The target was a polyketide cyclase from Gordonia.

Target sequence: MPEASASVVIKLPADTVWEYCLVPEHVAALTPGVVGIASVSEGPTRVGTTWKGQMRALGRTVEWVGEFTRVDPAQGTEFTSTESPFGFTISATFDDARDGVRLTYRVHNDGVGGGAIGRIADALAIRAFQRSLAASARRLPRLVDEWAARR

Starting binder: EFAPDFSSMTKEELEELLLEFVKKYGDIIFDDDDDDDDDDDDDDDEFFAEIYVYLQTFAYYYRKALNR

Co-folded model of the target and the binder:
Amino acid sequence: MPEASASVVIKLPADTVWEYCLVPEHVAALTPGVVGIASVSEGPTRVGTTWKGQMRALGRTVEWVGEFTRVDPAQGTEFTSTESPFGFTISATFDDARDGVRLTYRVHNDGVGGGAIGRIADALAIRAFQRSLAASARRLPRLVDEWAARR
Amino acid sequence: EFAPDFSSMTKEELEELLLEFVKKYGDIIFDDDDDDDDDDDDDDDEFFAEIYVYLQTFAYYYRKALNR
């Protein structure tokens, strides 16, 4: 299944945006369809830090658990599902931009398989996902600006 | 909280469910008239996020059903 991605420029220092994005409640606030996200681990985010989350899905609640597989301060992360009804890997990259930092999210999911039925399901899923991921990218600048002004 | 239990469904039951899903939501998912403005996007955002998670969960159990 192809990778989906979205990118946005945030007019704040990379360290500030990094700090914002590593709080589970902040990620929940920027992600459509989320009931909640919480850390199961204690202490600062590092490789092996485990988060759990709950998503709404047309009358269902779907739970997942995942862990950070890469944490490079103010440069990028990788987060991979470990207990989930669907496998996913999310990466975030922080690149220098003229007015701040360019944050790019990339998400990879397994495909359905199964010939024509699988291709139909994949086409629907990627279309819906691209719209959802773009929404997260649109929410992020306002949310991080508001948080930064309040701290 | 009303939703089918994918884990107990056969391959054929899952295929029928997907076809009904396409009948119900296919036009909405592939409708291109949402590219104009950005007011009230939050309701659409939540809906598409839910569709995504639903379809990914379906895919997981459909793959398992294919491997039985």

All structures and binding effects described here came from computational prediction, not from laboratory measurement.

The first variant carried the binder mutations L18->F, D31->A and E46->R. L18, in the first helix, lay against target I117 and A121, and D31, in the following loop, made a backbone hydrogen bond to target R131. E46, in the second helix, formed salt bridges with target R56 and R139. The set did not move predicted binding, so the starting design remained the parent. F18 reached further, to target I120 and L124, while A31 lost the hydrogen bond and R46 the salt bridges. Added nonpolar contact may have offset the polar losses.

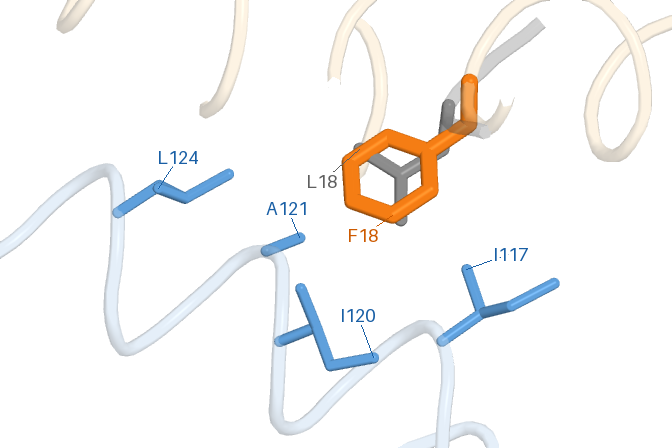
L18->F beside target I117, I120, A121 and L124, with the old side chain gray, the new one orange and target residues blue. Each close-up shows one of several predicted models, with close polar atoms joined by dashes; some don't hold up in repeat predictions, and the text doesn't count them.

Next came L18->I, D45->N and Q56->M. L18 touched target I117 and A121; in the second helix, D45 paired with target R138, and Q56 met target F86 and N109. Against the parent, predicted binding was equivalent, and nothing was kept. I18 held only I117, N45 lost the salt bridge but touched target S132, and M56 added target A125. Small gains and losses probably cancelled.

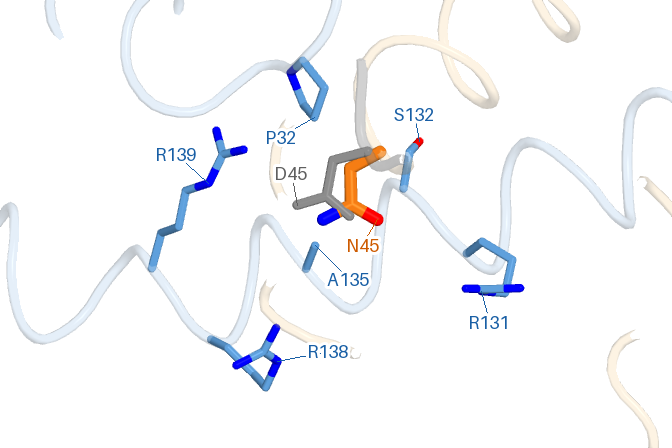
D45->N with target P32, R131, S132, A135, R138 and R139.

F30->L and Y54->D were tried together. F30, at the end of the first helix, rested on target A123, L124 and R127, and Y54, in the second, covered target A57 and L58. The parent was predicted to be the better binder and was retained. The variant could not be placed reliably on the target, so its contacts were unknown. A carboxylate beside nonpolar L58 was a plausible liability.

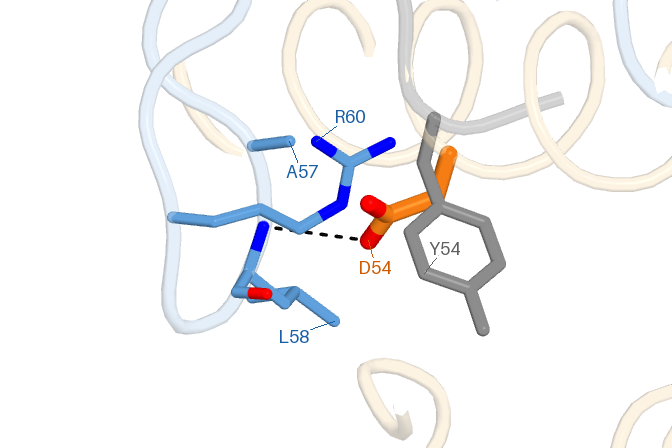
Y54->D with target A57, L58 and R60.

E1->L was paired with Q56->M. E1, at the binder's N-terminus, had no lasting contact, and Q56 met target F86 and N109. The pair made the binder far superior in the prediction, and this variant became the parent. L1 settled against target L58, as did binder A3, while M56 touched target V62 and P85. Both mutations replaced polar side chains with hydrophobic ones beside nonpolar surface, which likely helped. Q56->M had appeared earlier without a net gain, but with different partners, so the credit could not be divided.

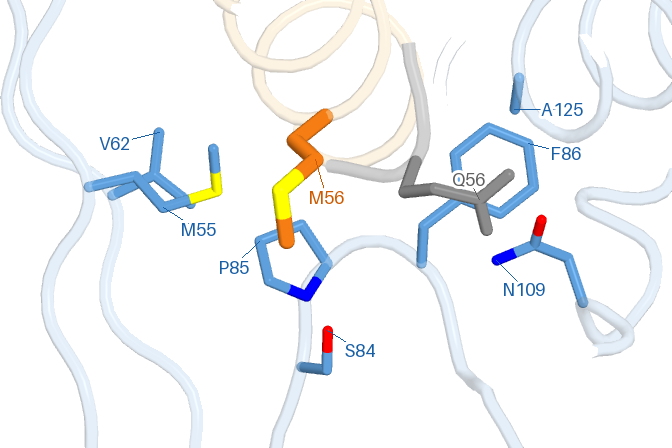
Q56->M with target M55, V62, S84, P85, F86, N109 and A125.

On this parent, F30->L was combined with Y54->F. F30 contacted target A123, L124 and R127, and Y54 lay against target L58. The mutations impaired predicted binding and were dropped. L30 gave up A123 but made a backbone hydrogen bond to R127, and F54 kept L58. Binder I29 lost target R127, and binder R63 lost its hydrogen bond to target V112. These indirect losses may have mattered, though the contacts offered no clear cause.

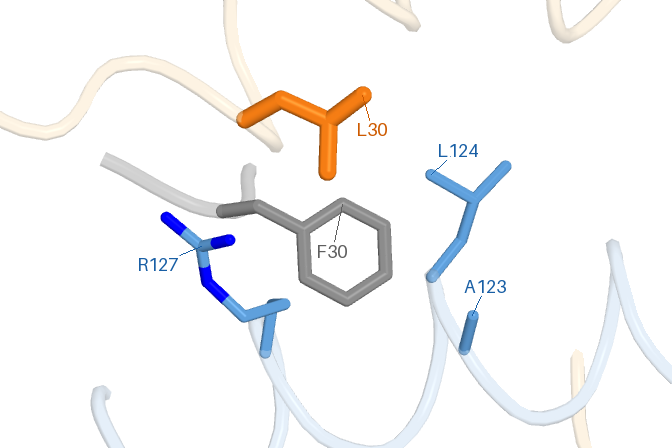
F30->L with target A123, L124 and R127.

The next variant carried F6->K and R63->V. F6, in the N-terminal loop, leaned on target R60. R63, late in the second helix, hydrogen-bonded to the backbone of target P85, G111 and V112. Relative to the parent, modelled binding was much weaker, and the variant was discarded. The binder sat differently, K6 made no stable contact, and V63 merely touched target V112 and G113. A valine side chain cannot donate hydrogen bonds to exposed carbonyls, and lysine may also have been repelled by R60.

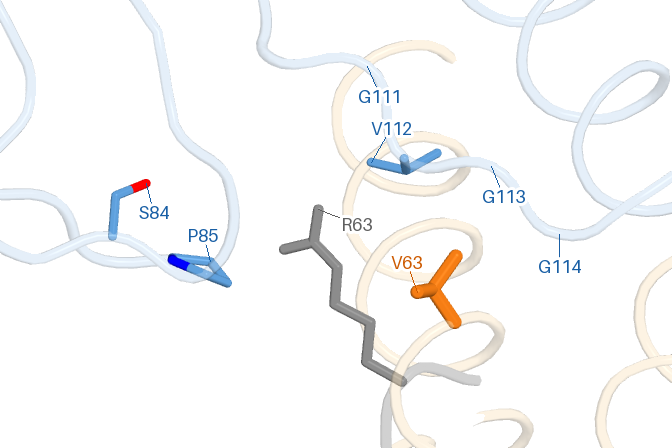
R63->V with target S84, P85, G111, V112, G113 and G114.

L18->F was then combined with V53->R. L18 touched target I117, I120 and A121, and V53, midway along the second helix, sat against target M55 and A57. The parent was expected to bind better and stayed. F18 added target L124, while R53 left A57 and hydrogen-bonded to the backbone of target P32. Binder P4 and F6 both lost target R60. A long, charged side chain probably suited the nonpolar site at position 53 poorly.

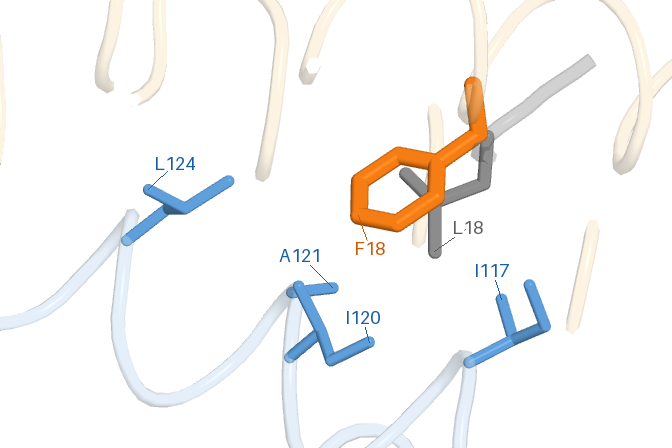
L18->F with target I117, I120, A121 and L124.

Another variant combined A3->L, F6->A and F58->H. A3 touched target L58, F6 touched target R60, and binder F58, in the second helix, covered target A121. The set left the binder far inferior to the parent in the model and was not kept. L3 moved to R60, binder P4 lost its hydrogen bond there, and neither A6 nor H58 held a contact. Losing aromatic cover over A121 and rearranging the N-terminal loop could both have contributed.

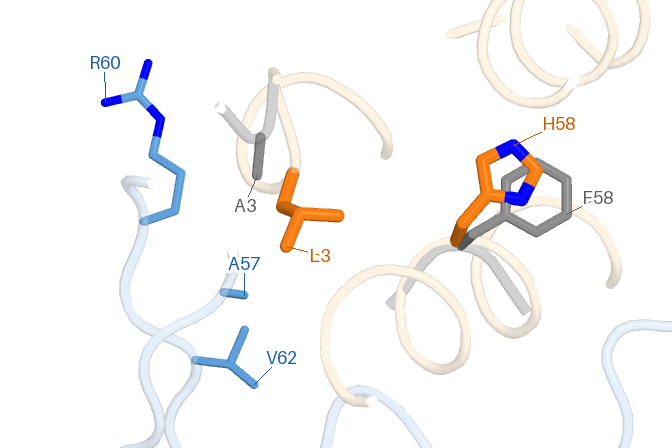
A3->L and F58->H with target A57, R60 and V62, the old binder overlaid on the new pose.

E50->L and M56->L both fell in the second helix. E50 lay along target A57 and L58, and M56 met target V62 and P85. The pair greatly impaired predicted binding, so the parent stood. L50 only grazed L58, L56 touched target F86 instead of its former partners, and the N-terminal loop lost target R60. Hydrophobicity alone was evidently not enough; branched leucine may have lacked the reach and flexibility of the side chains it replaced.

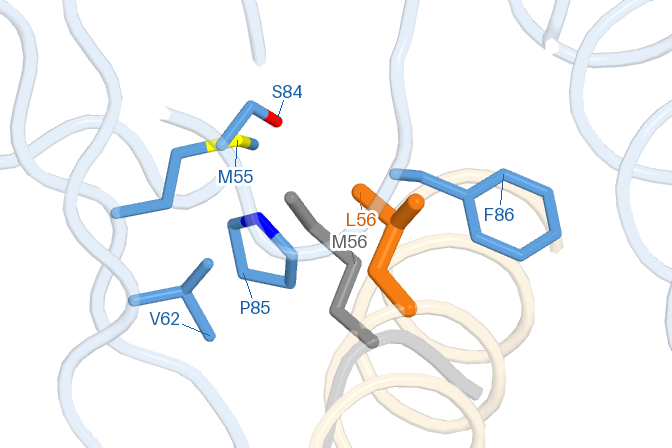
M56->L with target M55, V62, S84, P85 and F86.

V22->I and D31->E each added one carbon. V22, in the first helix, brushed target I120 and L124, and D31 made a backbone hydrogen bond to target R127. Compared with the parent, predicted binding was weaker, and both were dropped. I22 made firmer contact with L124 and E31 kept the hydrogen bond, but binder L18 lost target I117, and binder P4 and F6 lost target R60. The extra bulk may have nudged neighbouring residues out of place.

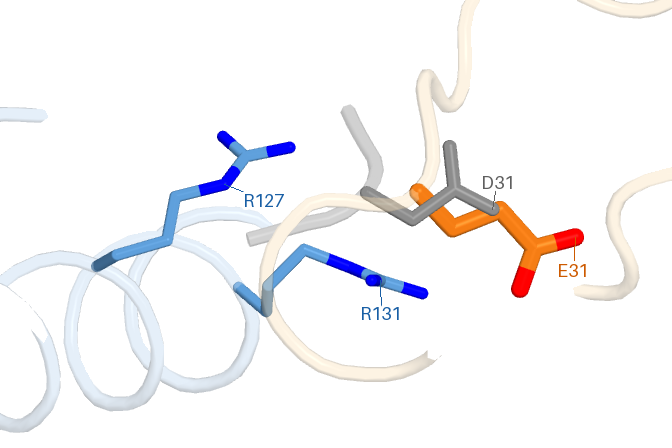
D31->E with target R127 and R131.

L1->V and P4->K altered the N-terminal loop. L1 rested on target L58, and the backbone of P4 hydrogen-bonded to target R60. The parent was predicted to be much the better binder and was retained. K4 kept the hydrogen bond, but V1 and binder A3 both came away from L58. Valine may have been too short, or the loop may have needed proline's rigidity.

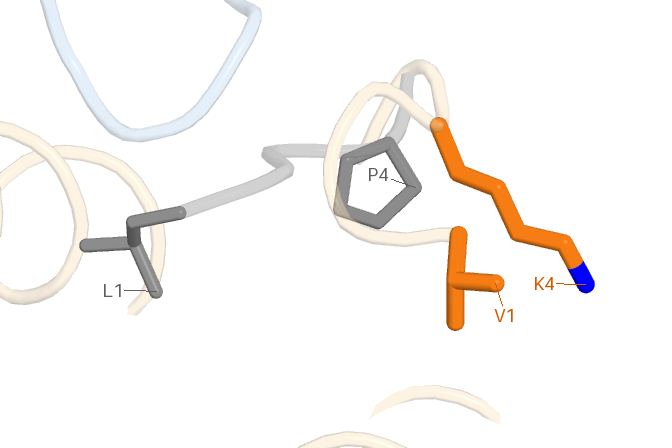
P4->K and L1->V, the old binder overlaid on the new pose, with no target residue near enough to draw.

F6->M, I28->L and D38->E followed. F6 touched target R60, I28 in the first helix had no persistent contact, and D38, in the acidic loop between the helices, paired with target R131. The set left the binder on par with the parent in the prediction and was not carried forward. None of the new residues held a contact, and binder R63 lost its hydrogen bonds to target G111 and V112. This suggested that the F6 contact and D38 salt bridge were dispensable, and that the R63 bonds alone did not decide the outcome.

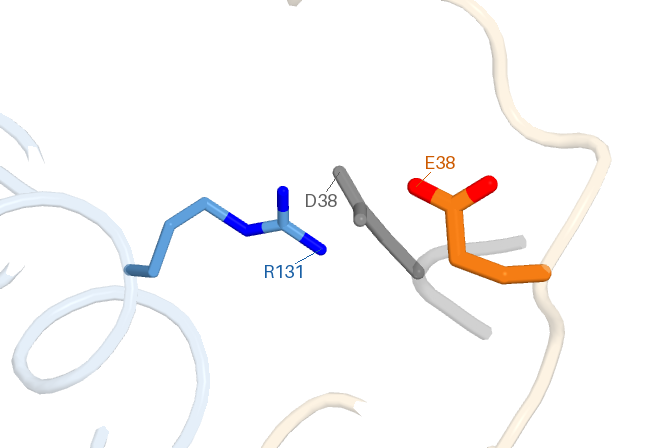
D38->E with target R131, the old binder overlaid on the new pose.

E15->I and L66->M were tested next. E15, in the first helix, touched target I117, and L66, near the C-terminus, touched target G114. The pair reduced predicted binding and was set aside. Both new residues kept those partners, but the binder moved on the target, and binder L18 lost target I117 and A121. That loss may have been the cost, although the local contacts did not explain the movement.

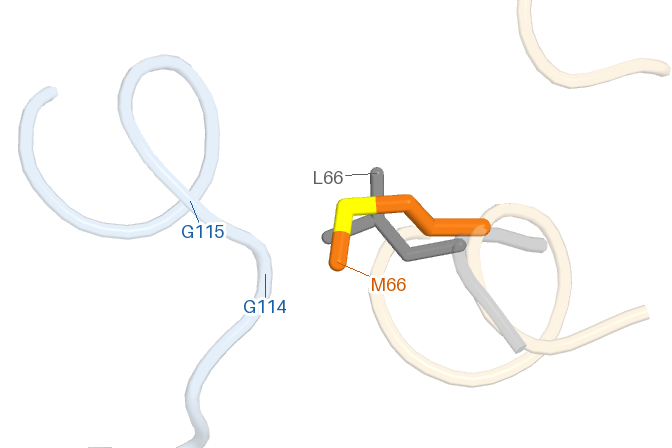
L66->M with target G114 and G115, the old binder overlaid on the new pose.

D44->Y, Y60->F and R63->F all lay in the second helix. D44 formed a salt bridge with target R131, Y60 rested on target P85, and R63 hydrogen-bonded to the backbone of target P85, G111 and V112. Against the parent, computed binding was far weaker, and none was kept. Y44 found no lasting partner, F60 retained P85, and F63 touched target V112 and G113 without hydrogen bonds. As with valine, a nonpolar residue at 63 probably suited this exposed backbone poorly, though the lost salt bridge could have shared the blame.

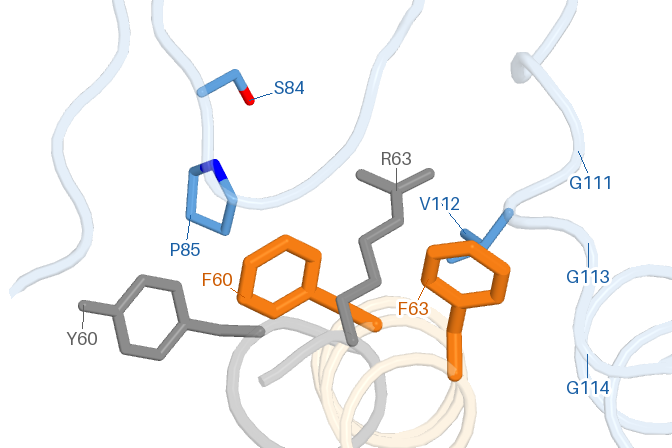
R63->F and Y60->F with target S84, P85, G111, V112, G113 and G114.

L18->F, F30->L and D31->A were then combined. L18 touched target I117, I120 and A121, F30 touched target A123, L124 and R127, and the D31 backbone bonded to R127. The parent was predicted to be outperformed by a wide margin, and this variant replaced it. F18 covered the same residues as leucine had. L30 left A123 and took over the backbone bond to R127, while the A31 backbone bonded to target R131. Binder D45 and E50 gained hydrogen bonds to target S132 and L58, respectively. Smaller residues at 30 and 31 may have let the backbone settle along the target helix. Each mutation had already appeared in variants with no predicted gain, so the benefit seemed to depend on context.

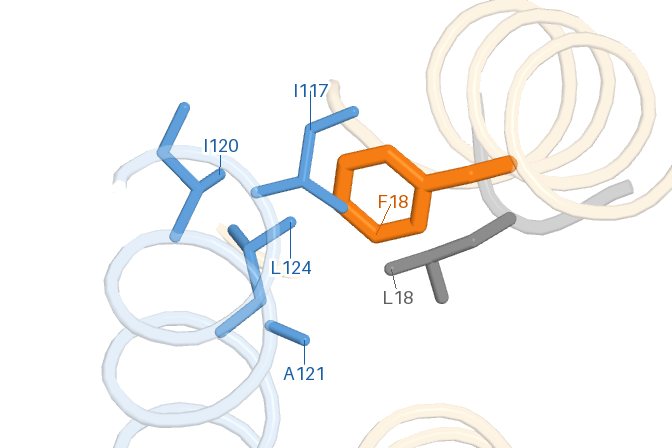
L18->F with target I117, I120, A121 and L124.

The new parent received L30->I, A31->V and F48->Y. L30 touched target L124 and R127, the A31 backbone bonded to target R131, and F48, in the second helix, lay on target A128 and R131. The set made the binder far inferior in the model and was dropped. The backbone bonds at 30 and 31 survived, and Y48 added a hydrogen bond to R131 and contact with target S132. However, I30 no longer nestled against R127, binder E50 lost target A57 and its bond to L58, and binder V53 lost target M55. The β-branched residues or the added hydroxyl may have disturbed the wider fit.

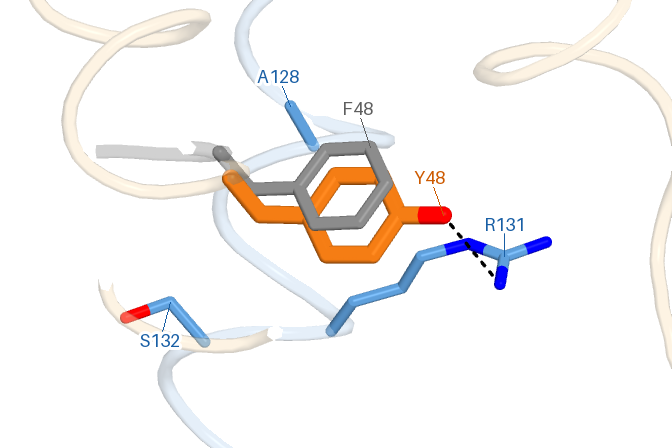
F48->Y with target A128, R131 and S132.

D27->P was paired with F48->L. D27, late in the first helix, had no stable contact, and F48 lay on target A128 and R131. The pair sharply impaired predicted binding, and the parent was retained. P27 also stayed clear of the target, and L48 kept both partners, while binder A3 and V53 lost target L58. Proline may have distorted the helix, or leucine may have covered R131 less well than a flat ring; the contacts did not distinguish these explanations.

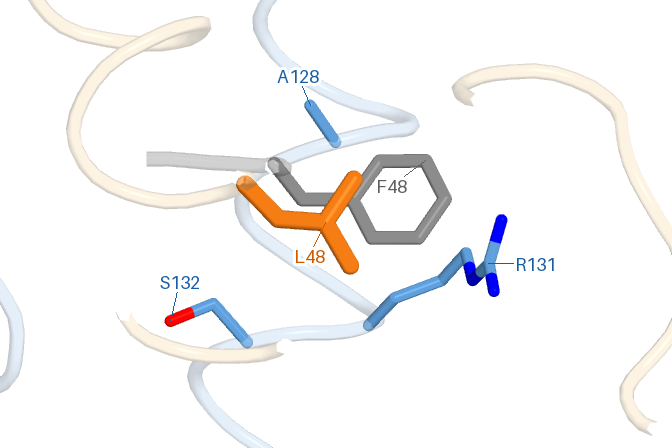
F48->L with target A128, R131 and S132.

The best design overall carried E1->L, L18->F, F30->L, D31->A and Q56->M. It was predicted to bind far better than the starting design, with a confidently modelled interface.

Final binder: LFAPDFSSMTKEELEELFLEFVKKYGDIILADDDDDDDDDDDDDDEFFAEIYVYLMTFAYYYRKALNR

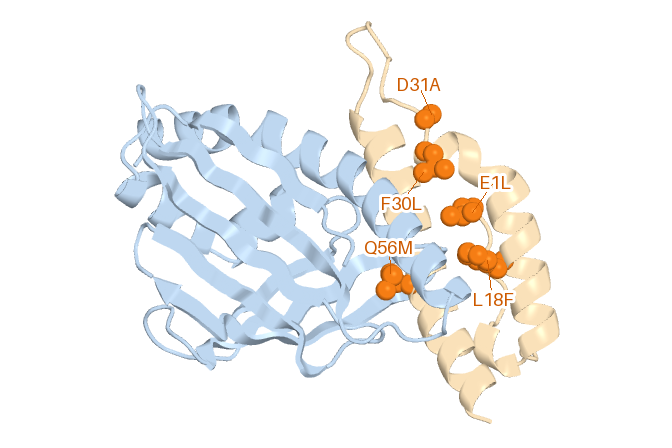
The final complex, with the target pale blue, the binder pale orange and side chains that differ from the start as orange spheres.

The predictions favored broad nonpolar cover of the target helix from I117 to F129, supplied by binder F18, I29, L30, F48, I51, Y52, L55 and F58. They also favored binder L1, A3, V53 and Y54 around target L58, and a flexible methionine at 56, which finally met target F86, N109, V112 and A125. Polar anchors bordered these surfaces. The binder backbone at 28, 30 and 31 bonded to target R127 and R131, with leucine at 30 and alanine at 31 favored alongside F18. Binder D45 paired with target R139, Y52 bonded to target N109, and E50 and R63 bonded to the backbone of the target's L58 and G111–V112 loops.

The predictions disfavored variants with charge at binder 53 or 54, nonpolar residues at 63, leucine at 50 and 56, a shorter residue at 1, proline at 27, or replacements for F48 or F58. Because mutations were always made in groups, these preferences applied most securely to the combinations tested.